Q: The target is an MPN domain-containing protein from Planctomycetota: MLKLEIPNDIFADMLAQARAEAPIECCGILAGSGGRVEKLYKIANAESRNDHFMMEPEQQFAAVKDIRSASLDMLAIYHSHPETPARPSAEDIRLALTPGVVYLIVSLHGSNGGLAVKGFQIEDGNVTEVPVEVLQK
The starting nanobody, numbered sequentially like the target: QVQLVESGGGLVQAGDSLRLSCAASGRPFGYLSSGWFRQAPGKERERVASISYDGGSTDYADSVKGRFTISRDNAKRTLYLQMNTLKPEDTAVYYCAAWGRSGDFYWGQGTQVTVSS

A model of the two together, with the target as the first chain:
């Protein structure tokens, strides 16, 4: 809510996925409680087009069930931008149907030619940046 | 808040065709990806076919490739499955499903398809 807190090992794992799947967008779900991420669900991108993502539906469904059985909340939905900045596209904004979830974008094309990770809340087309803090441990 | 209602199931002979329909109500259907799943007696539910929210991408289980075609009409809020050259192993309850990028997932109540040899 005020910020998204991601343990360093989960953050590194998410980044490894994004790099390994480039130039294809990667995606997944971050779950936890109280704004602190506890579990990463890497989900295959079922999209054949380069600038789109669609979570593989069986994996998405399994992740949602596991989140419920573990008594966690879905805190963030992430996807990567292998060749564009960490900003939601018009399509990302249009397809953001669930309030309260942070939309996390992992860009491999940051301002210094490196990594940029930014989180957003998107409600009724309105985009608000959410601070993302990587926890060192 | 999406309701999905399937129709078009029934009893047919091997080699016949059937067309399943799924009517969606509630949230705008055009923002949701959708697909068909099936569950045969004693088996796990499996994905049959999926189609992106805009119809731009489709995917099929290997067992139905070349025989089944998924399509959607967003103006009519309807998902279709054309099933050709039906086989007894296609016998199952077929479920319409829809899902968004934010983890929301909706199921229909299912329609029975029975293929006799």
């Amino acid at each position: 809510m005020l910020k998204l807190e991601i343990p360093n090992d989960i953050f590194a794992d998410m980044l490894a996925q994004a790099r390994a799947e480039a130039p294809i967008e990667c995606c997944g779900i971050l779950a936890g409680s109280g704004g602190r991420v506890e579990k990463l669900y890497k989900i295959a991108n079922a999209e054949s087009r380069n600038d789109h993502f669609m979570m593989e539906p069986e994996q998405q469904f399994a992740a949602v069930k596991d989140i419920r059985s573990a008594s966690l909340d879905m805190l963030a939905i992430y996807h990567s931008h292998p060749e564009t900045p960490a900003r939601p596209s018009a399509e990302d904004i249009r397809l953001a149907l669930t309030p309260g979830v942070v939309y996390l974008i992992v860009s491999l094309h940051g301002s210094n030619g490196g990594l940029a990770v930014k989180g957003f809340q998107i409600e009724d087309g309105n985009v608000t940046e959410v601070p993302v803090e990587v926890l060192q441990k | 808040q999406v309701q999905l209602v399937e129709s078009g199931g029934g009893l047919v002979q091997a080699g016949d065709s059937l067309r399943l329909s799924c009517a969606a109500s509630g949230r705008p259907f055009g923002y949701l990806s959708s697909g068909w799943f099936r569950q045969a007696p004693g088996k796990e539910r499996e994905r049959v076919a999926s189609i992106s929210y805009d119809g731009g991408s489709t995917d099929y289980a290997d067992s139905v490739k070349g025989r089944f075609t998924i399509s959607r009409d967003n103006a009519k809020r309807t998902l279709y499955l054309q099933m050709n050259t039906l086989k007894p192993e296609d016998t199952a309850v077929y479920y319409c499903a829809a899902w968004g990028r934010s983890g929301d997932f909706y199921w229909g109540q299912g329609t029975q398809v029975t293929v006799s040899s």
All structures here are modelled, so every effect on binding is a prediction rather than a measurement.

What happens with G56E and S57H in CDR2, plus R101I and D104H in CDR3?

A: This candidate scores below the starting design, which remains the parent. Binder R101 forms salt bridges with target E91 and D92 and a hydrogen bond to the F53 backbone, whereas isoleucine only packs against target F53, L95 and Y103. Binder position 57 also loses its hydrogen bond to target E47. These polar losses may matter, but no single mutation can be blamed.

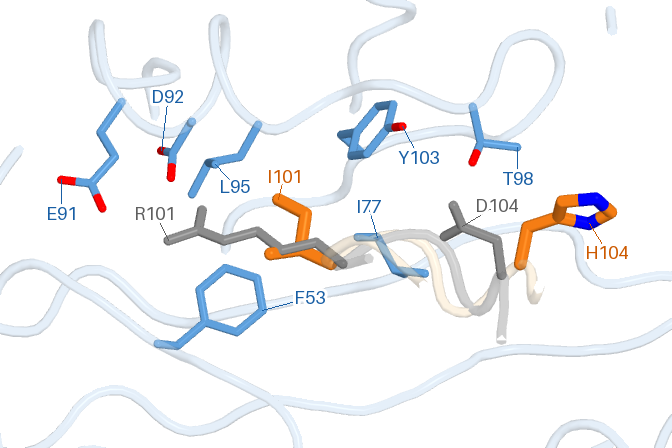
R101I and D104H near target F53, E91, D92 and T98, with old side chains gray, new ones orange and target residues blue. Each close-up shows one of several predicted models, with close polar atoms joined by dashes; the text follows the consensus of the predictions, so the two can differ.

Q: And R101Y alone?

A: The modelled interaction gets weaker. Tyrosine lies against target F53, L95 and Y103, but gives up arginine's salt bridges and backbone hydrogen bond. In this parent, ring packing apparently cannot replace a positive charge beside the target's acids.

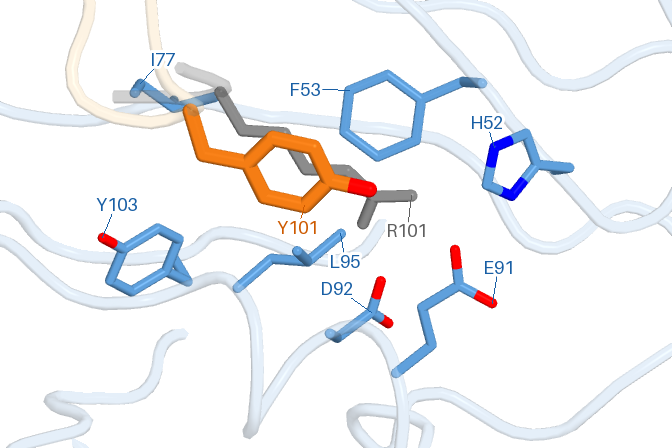
R101Y with target F53, E91, D92, L95 and Y103.

Q: What about S102G, next door in CDR3?

A: It is superior by the score and becomes the parent. Serine's hydrogen bonds to target T98 and Y103 disappear, while glycine bonds through its backbone to target Q60, which binder F105 now also touches. Removing the side chain may let the loop settle more comfortably.

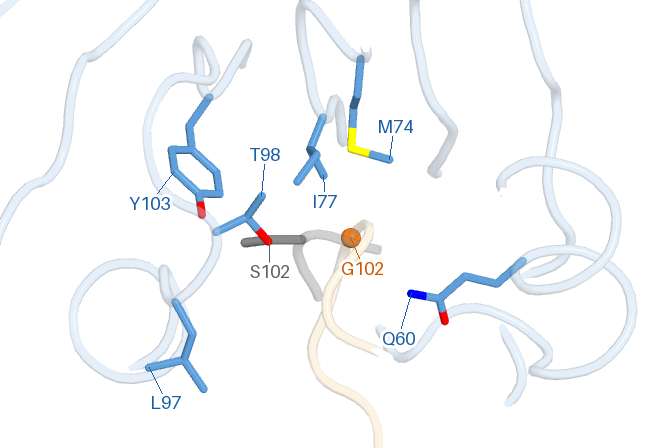
S102G with target Q60, T98 and Y103.

Q: How do S52H and S57A in CDR2 fare with R101H and F105L in CDR3?

A: They score far below the parent, and no reliable binding pose emerges. The mutations alter side chains that meet target E47, E91, D92 and F61, but without a trustworthy structure the cause stays open.

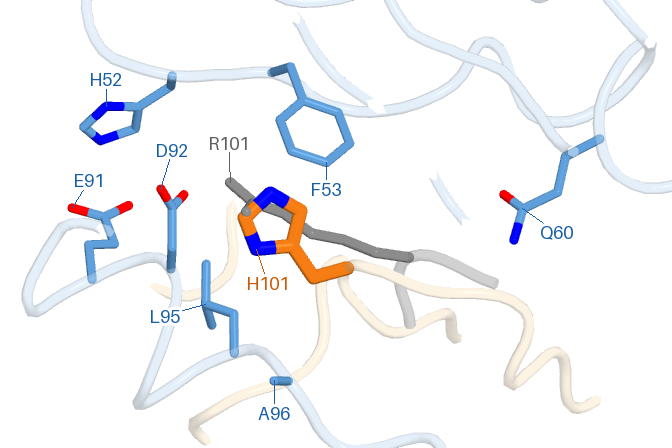
R101H with target F53, E91, D92 and L95.

Q: What does G102I do?

A: The modelled interaction gets much weaker. Isoleucine reaches target M74, I77, T98 and V101, yet glycine's backbone bond to Q60 goes, as does the one between binder R47 and target E58. Since glycine also outscores serine, this position probably needs compactness or backbone freedom more than hydrophobic contact.

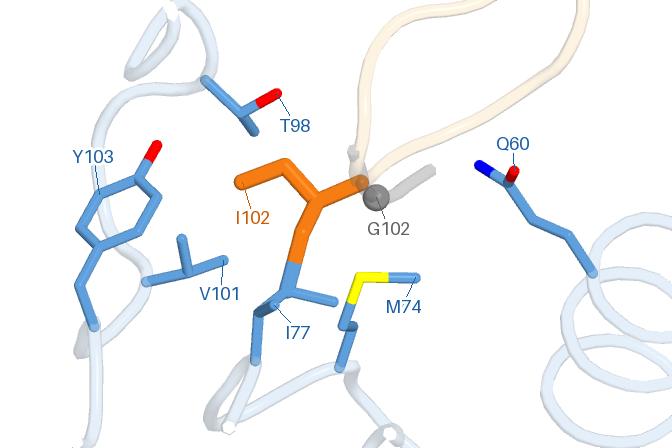
G102I with target Q60, M74, I77, T98 and V101.

Q: Suppose CDR3 takes R101K, G103E, D104F and F105Y.

A: That candidate is far inferior by the score. Lysine keeps the positive charge but not the salt bridges to target E91 and D92. Binder F104 trades a hydrogen bond with target T98 for contact with F61, while binder Y105 no longer rests on target Q60 and F61. The damage could come from several of these changes.

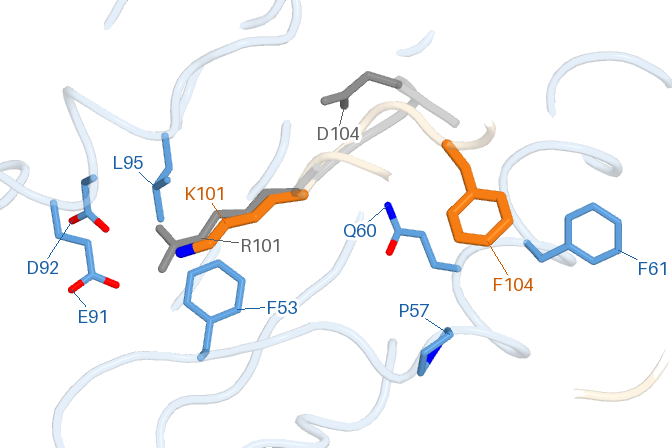
R101K and D104F with target F53, F61, E91 and D92.

Q: What comes of S57K in CDR2?

A: The modelled interaction gets stronger, so lysine is carried forward. Serine hydrogen-bonds to target E47; the longer lysine lies along E47 and bonds to the backbone of target A46. Its reach and positive charge plausibly suit this acidic loop, although no salt bridge appears here.

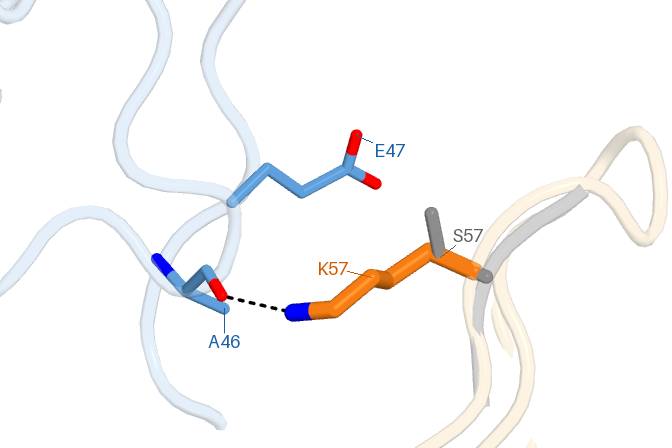
S57K with target A46 and E47.

Q: And W99I in CDR3?

A: It scores below the parent. Tryptophan rests on target P57, while the smaller isoleucine only grazes target Q60. Binder R47 also loses its backbone bond to target E58. In this pose, isoleucine seems too short to replace the ring.

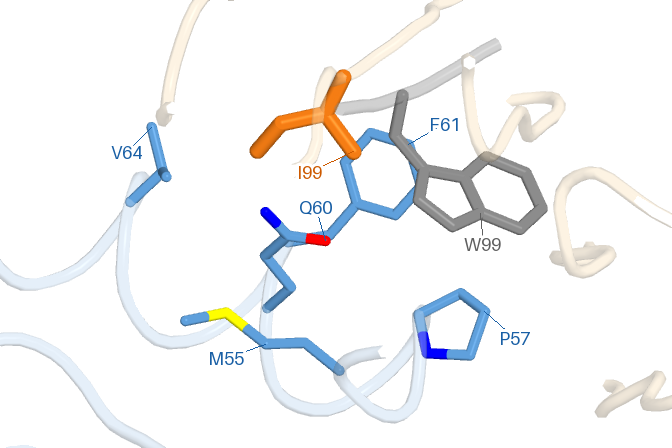
W99I with target P57, Q60 and F61.

Q: How does R101Y fare now that G102 and K57 are in place?

A: It is again inferior by the score. Tyrosine contacts target F53, D92, L95 and Y103, but arginine's salt bridges go. A new one between binder E44 and target K65 apparently does not compensate.

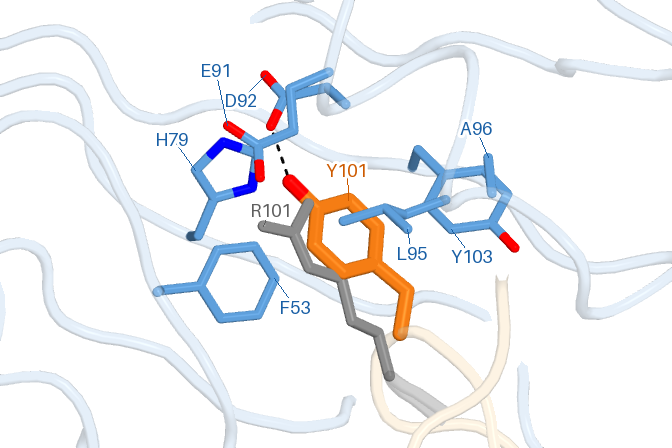
R101Y with target F53, E91, D92, L95 and Y103.

Q: What about S52R and K57V in CDR2, with G100N and G103S in CDR3?

A: The modelled interaction gets weaker. Binder R52 gains a salt bridge to target E47 but sits near the like-charged target R49, and valine drops lysine's bond to target A46. Binder N100 keeps the backbone bond to target Q60, and binder S103 meets target V64 and M74, while binder D104 loses its bond to target T98. Repulsion and lost hydrogen bonds may outweigh the gains.

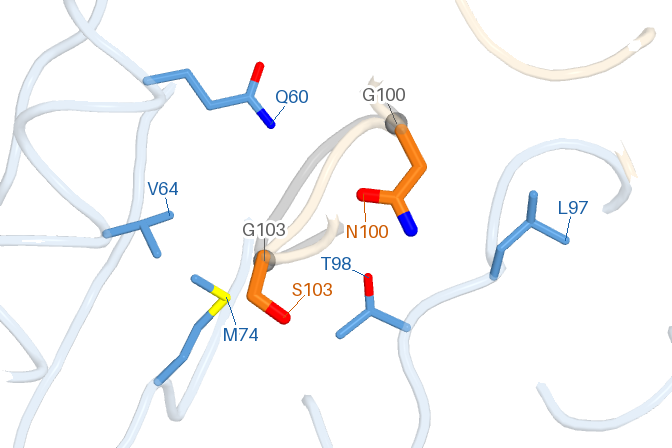
G103S and G100N with target Q60, V64, M74 and T98.

Q: What if D54N in CDR2 joins W99I, R101Y and F105E in CDR3?

A: This candidate scores above the parent and replaces it, with a shifted pose. Binder N54 hydrogen-bonds to target E47 and touches M54, where aspartate had no lasting contact. Binder I99 now packs against target Q60, F61 and V64, and binder Y101 against target F53, M55, I77 and L95. Binder E105 exchanges aromatic packing for contact with target V64 and a salt bridge to R68.

W99I and R101Y each score lower alone, so their value seems to depend on their companions and the shifted pose. The gain belongs to the set.

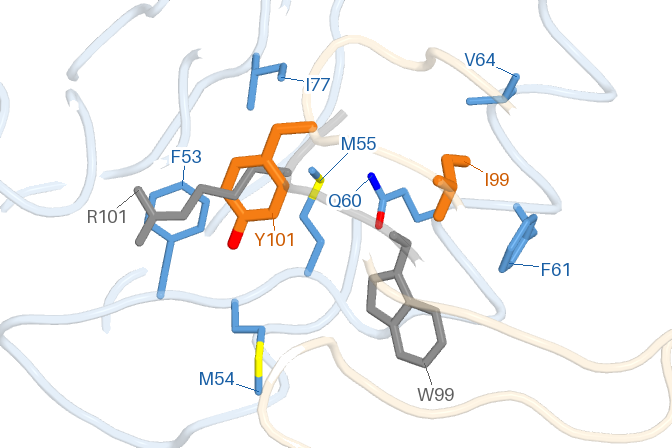
R101Y and W99I with target F53, M55, Q60, F61, V64 and I77.

Q: What does A97N do at the base of CDR3?

A: It is far inferior by the score, with no dependable pose. Alanine sits against target F61, and a larger, polar amide probably fits poorly beside that ring, or disturbs the loop's base.

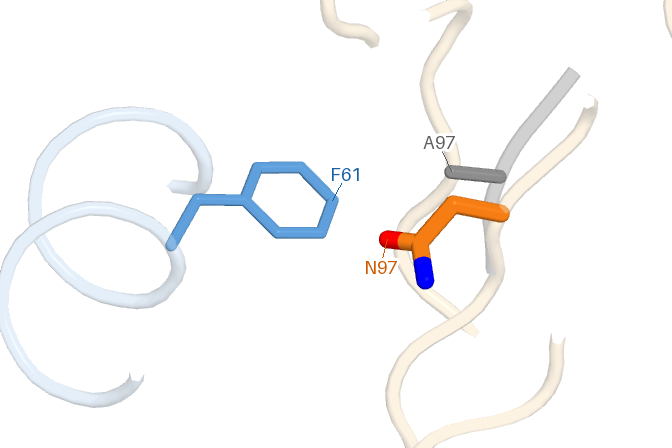
A97N with target F61.

Q: And G100P, further along CDR3?

A: It scores about level with the parent, which keeps glycine. The backbone bond to target Q60 survives, as it does with asparagine, suggesting that it depends little on the side chain. Binder E105 gains contact with target F61, while binder D104 loses its bond to target T98.

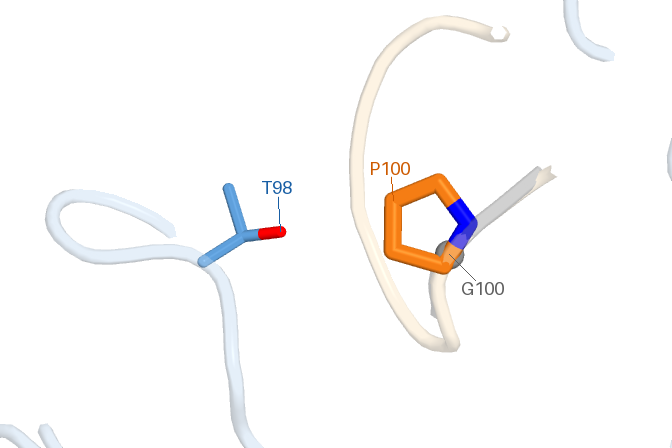
G100P with target T98.

Q: How does S50R in CDR2 fare?

A: The modelled interaction gets much weaker. Serine sits against target E58, so arginine might seem a natural partner. Instead the nanobody adopts a different pose, with arginine touching target P99 and bonding to the L97 backbone. The original site probably lacks room for it.

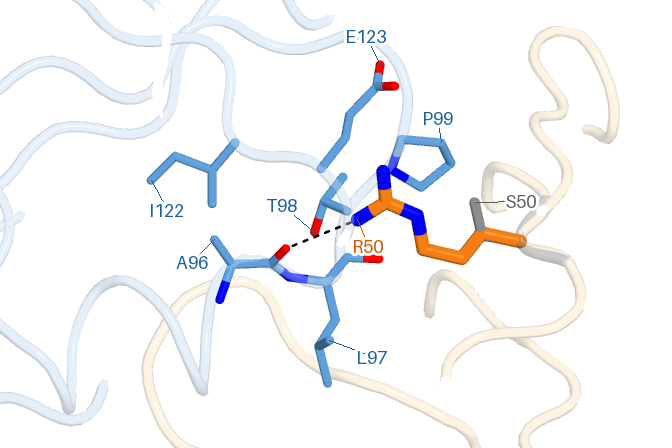
S50R with target L97, T98 and P99, the old binder laid onto the new pose.

Q: What about Y31W and G35D in CDR1, S52P in CDR2 and Y101F in CDR3?

A: Together they score far below the parent and yield no credible pose. Aspartate could put a charge beside target F61, and proline could distort CDR2 where serine meets target M54 and P57. The aromatic swaps alter residues lying on target L95. None of these effects is isolated.

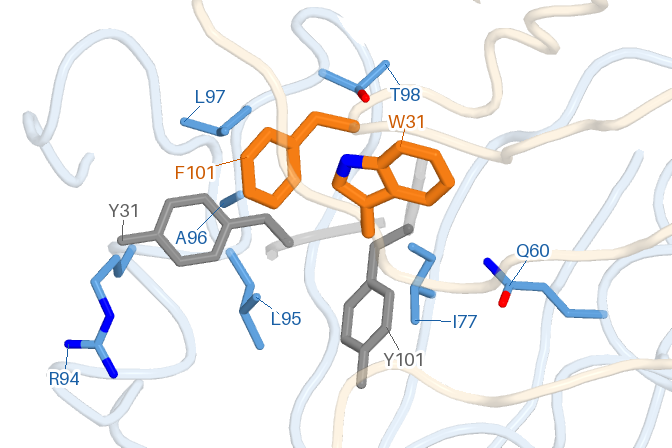
Y101F and Y31W with target I77, R94, L95 and L97, the variant laid onto the parent's pose.

Q: And Y31D alone?

A: It is superior by the score and is kept. Tyrosine packs against target R94, L95 and L97; aspartate retains L95 and forms a salt bridge with R94. Binder G102 also gains a backbone bond to target T98. Pairing with the arginine's charge appears to be worth more than covering it with a ring.

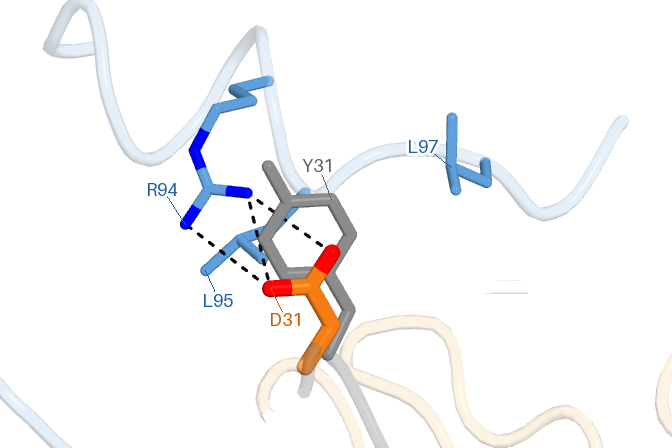
Y31D with target R94, L95 and L97.

Q: Which design comes out best overall?

A: The one carrying Y31D, D54N, S57K, W99I, R101Y, S102G and F105E. It scores far above the start and has a confidently predicted interface.

Its sequence is: QVQLVESGGGLVQAGDSLRLSCAASGRPFGDLSSGWFRQAPGKERERVASISYNGGKTDYADSVKGRFTISRDNAKRTLYLQMNTLKPEDTAVYYCAAIGYGGDEYWGQGTQVTVSS

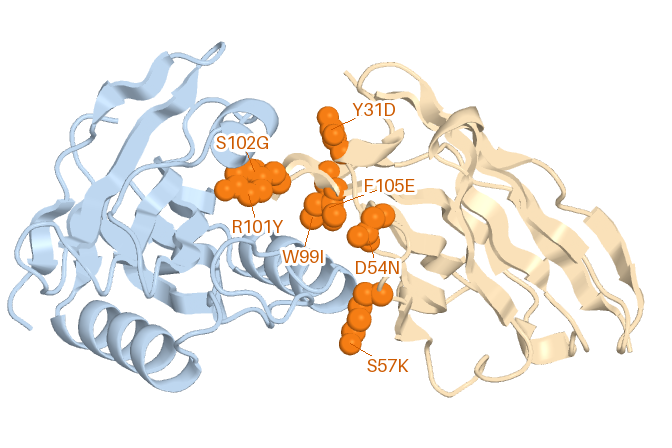
The final complex, with the target pale blue, the binder pale orange and side chains that differ from the start as orange spheres.

Q: What does this target want from a binder?

A: The predictions favor hydrophobic packing flanked by matched charges. Target F61 is covered by binder F37, A97 and I99, while the small serines at binder 33, 50 and 52 lie against target P57. Binder Y101 packs among target F53, L95, A96 and Y103 and hydrogen-bonds to D92. I99 and Y101 are favored only alongside N54 and E105; without that set, tryptophan and arginine score higher.

For charge pairing, the models favor acids at binder 31 and 105, facing target R94 and R68, and lysine at binder 57, which ends up paired with target E56. CDR3 adds hydrogen bonds from the G100 backbone to target Q60, and from D104 and the G102 backbone to target T98.

The predictions favor keeping binder 50, 97 and 102 small, avoiding arginine, asparagine and isoleucine there respectively, even where a larger side chain promises more contact.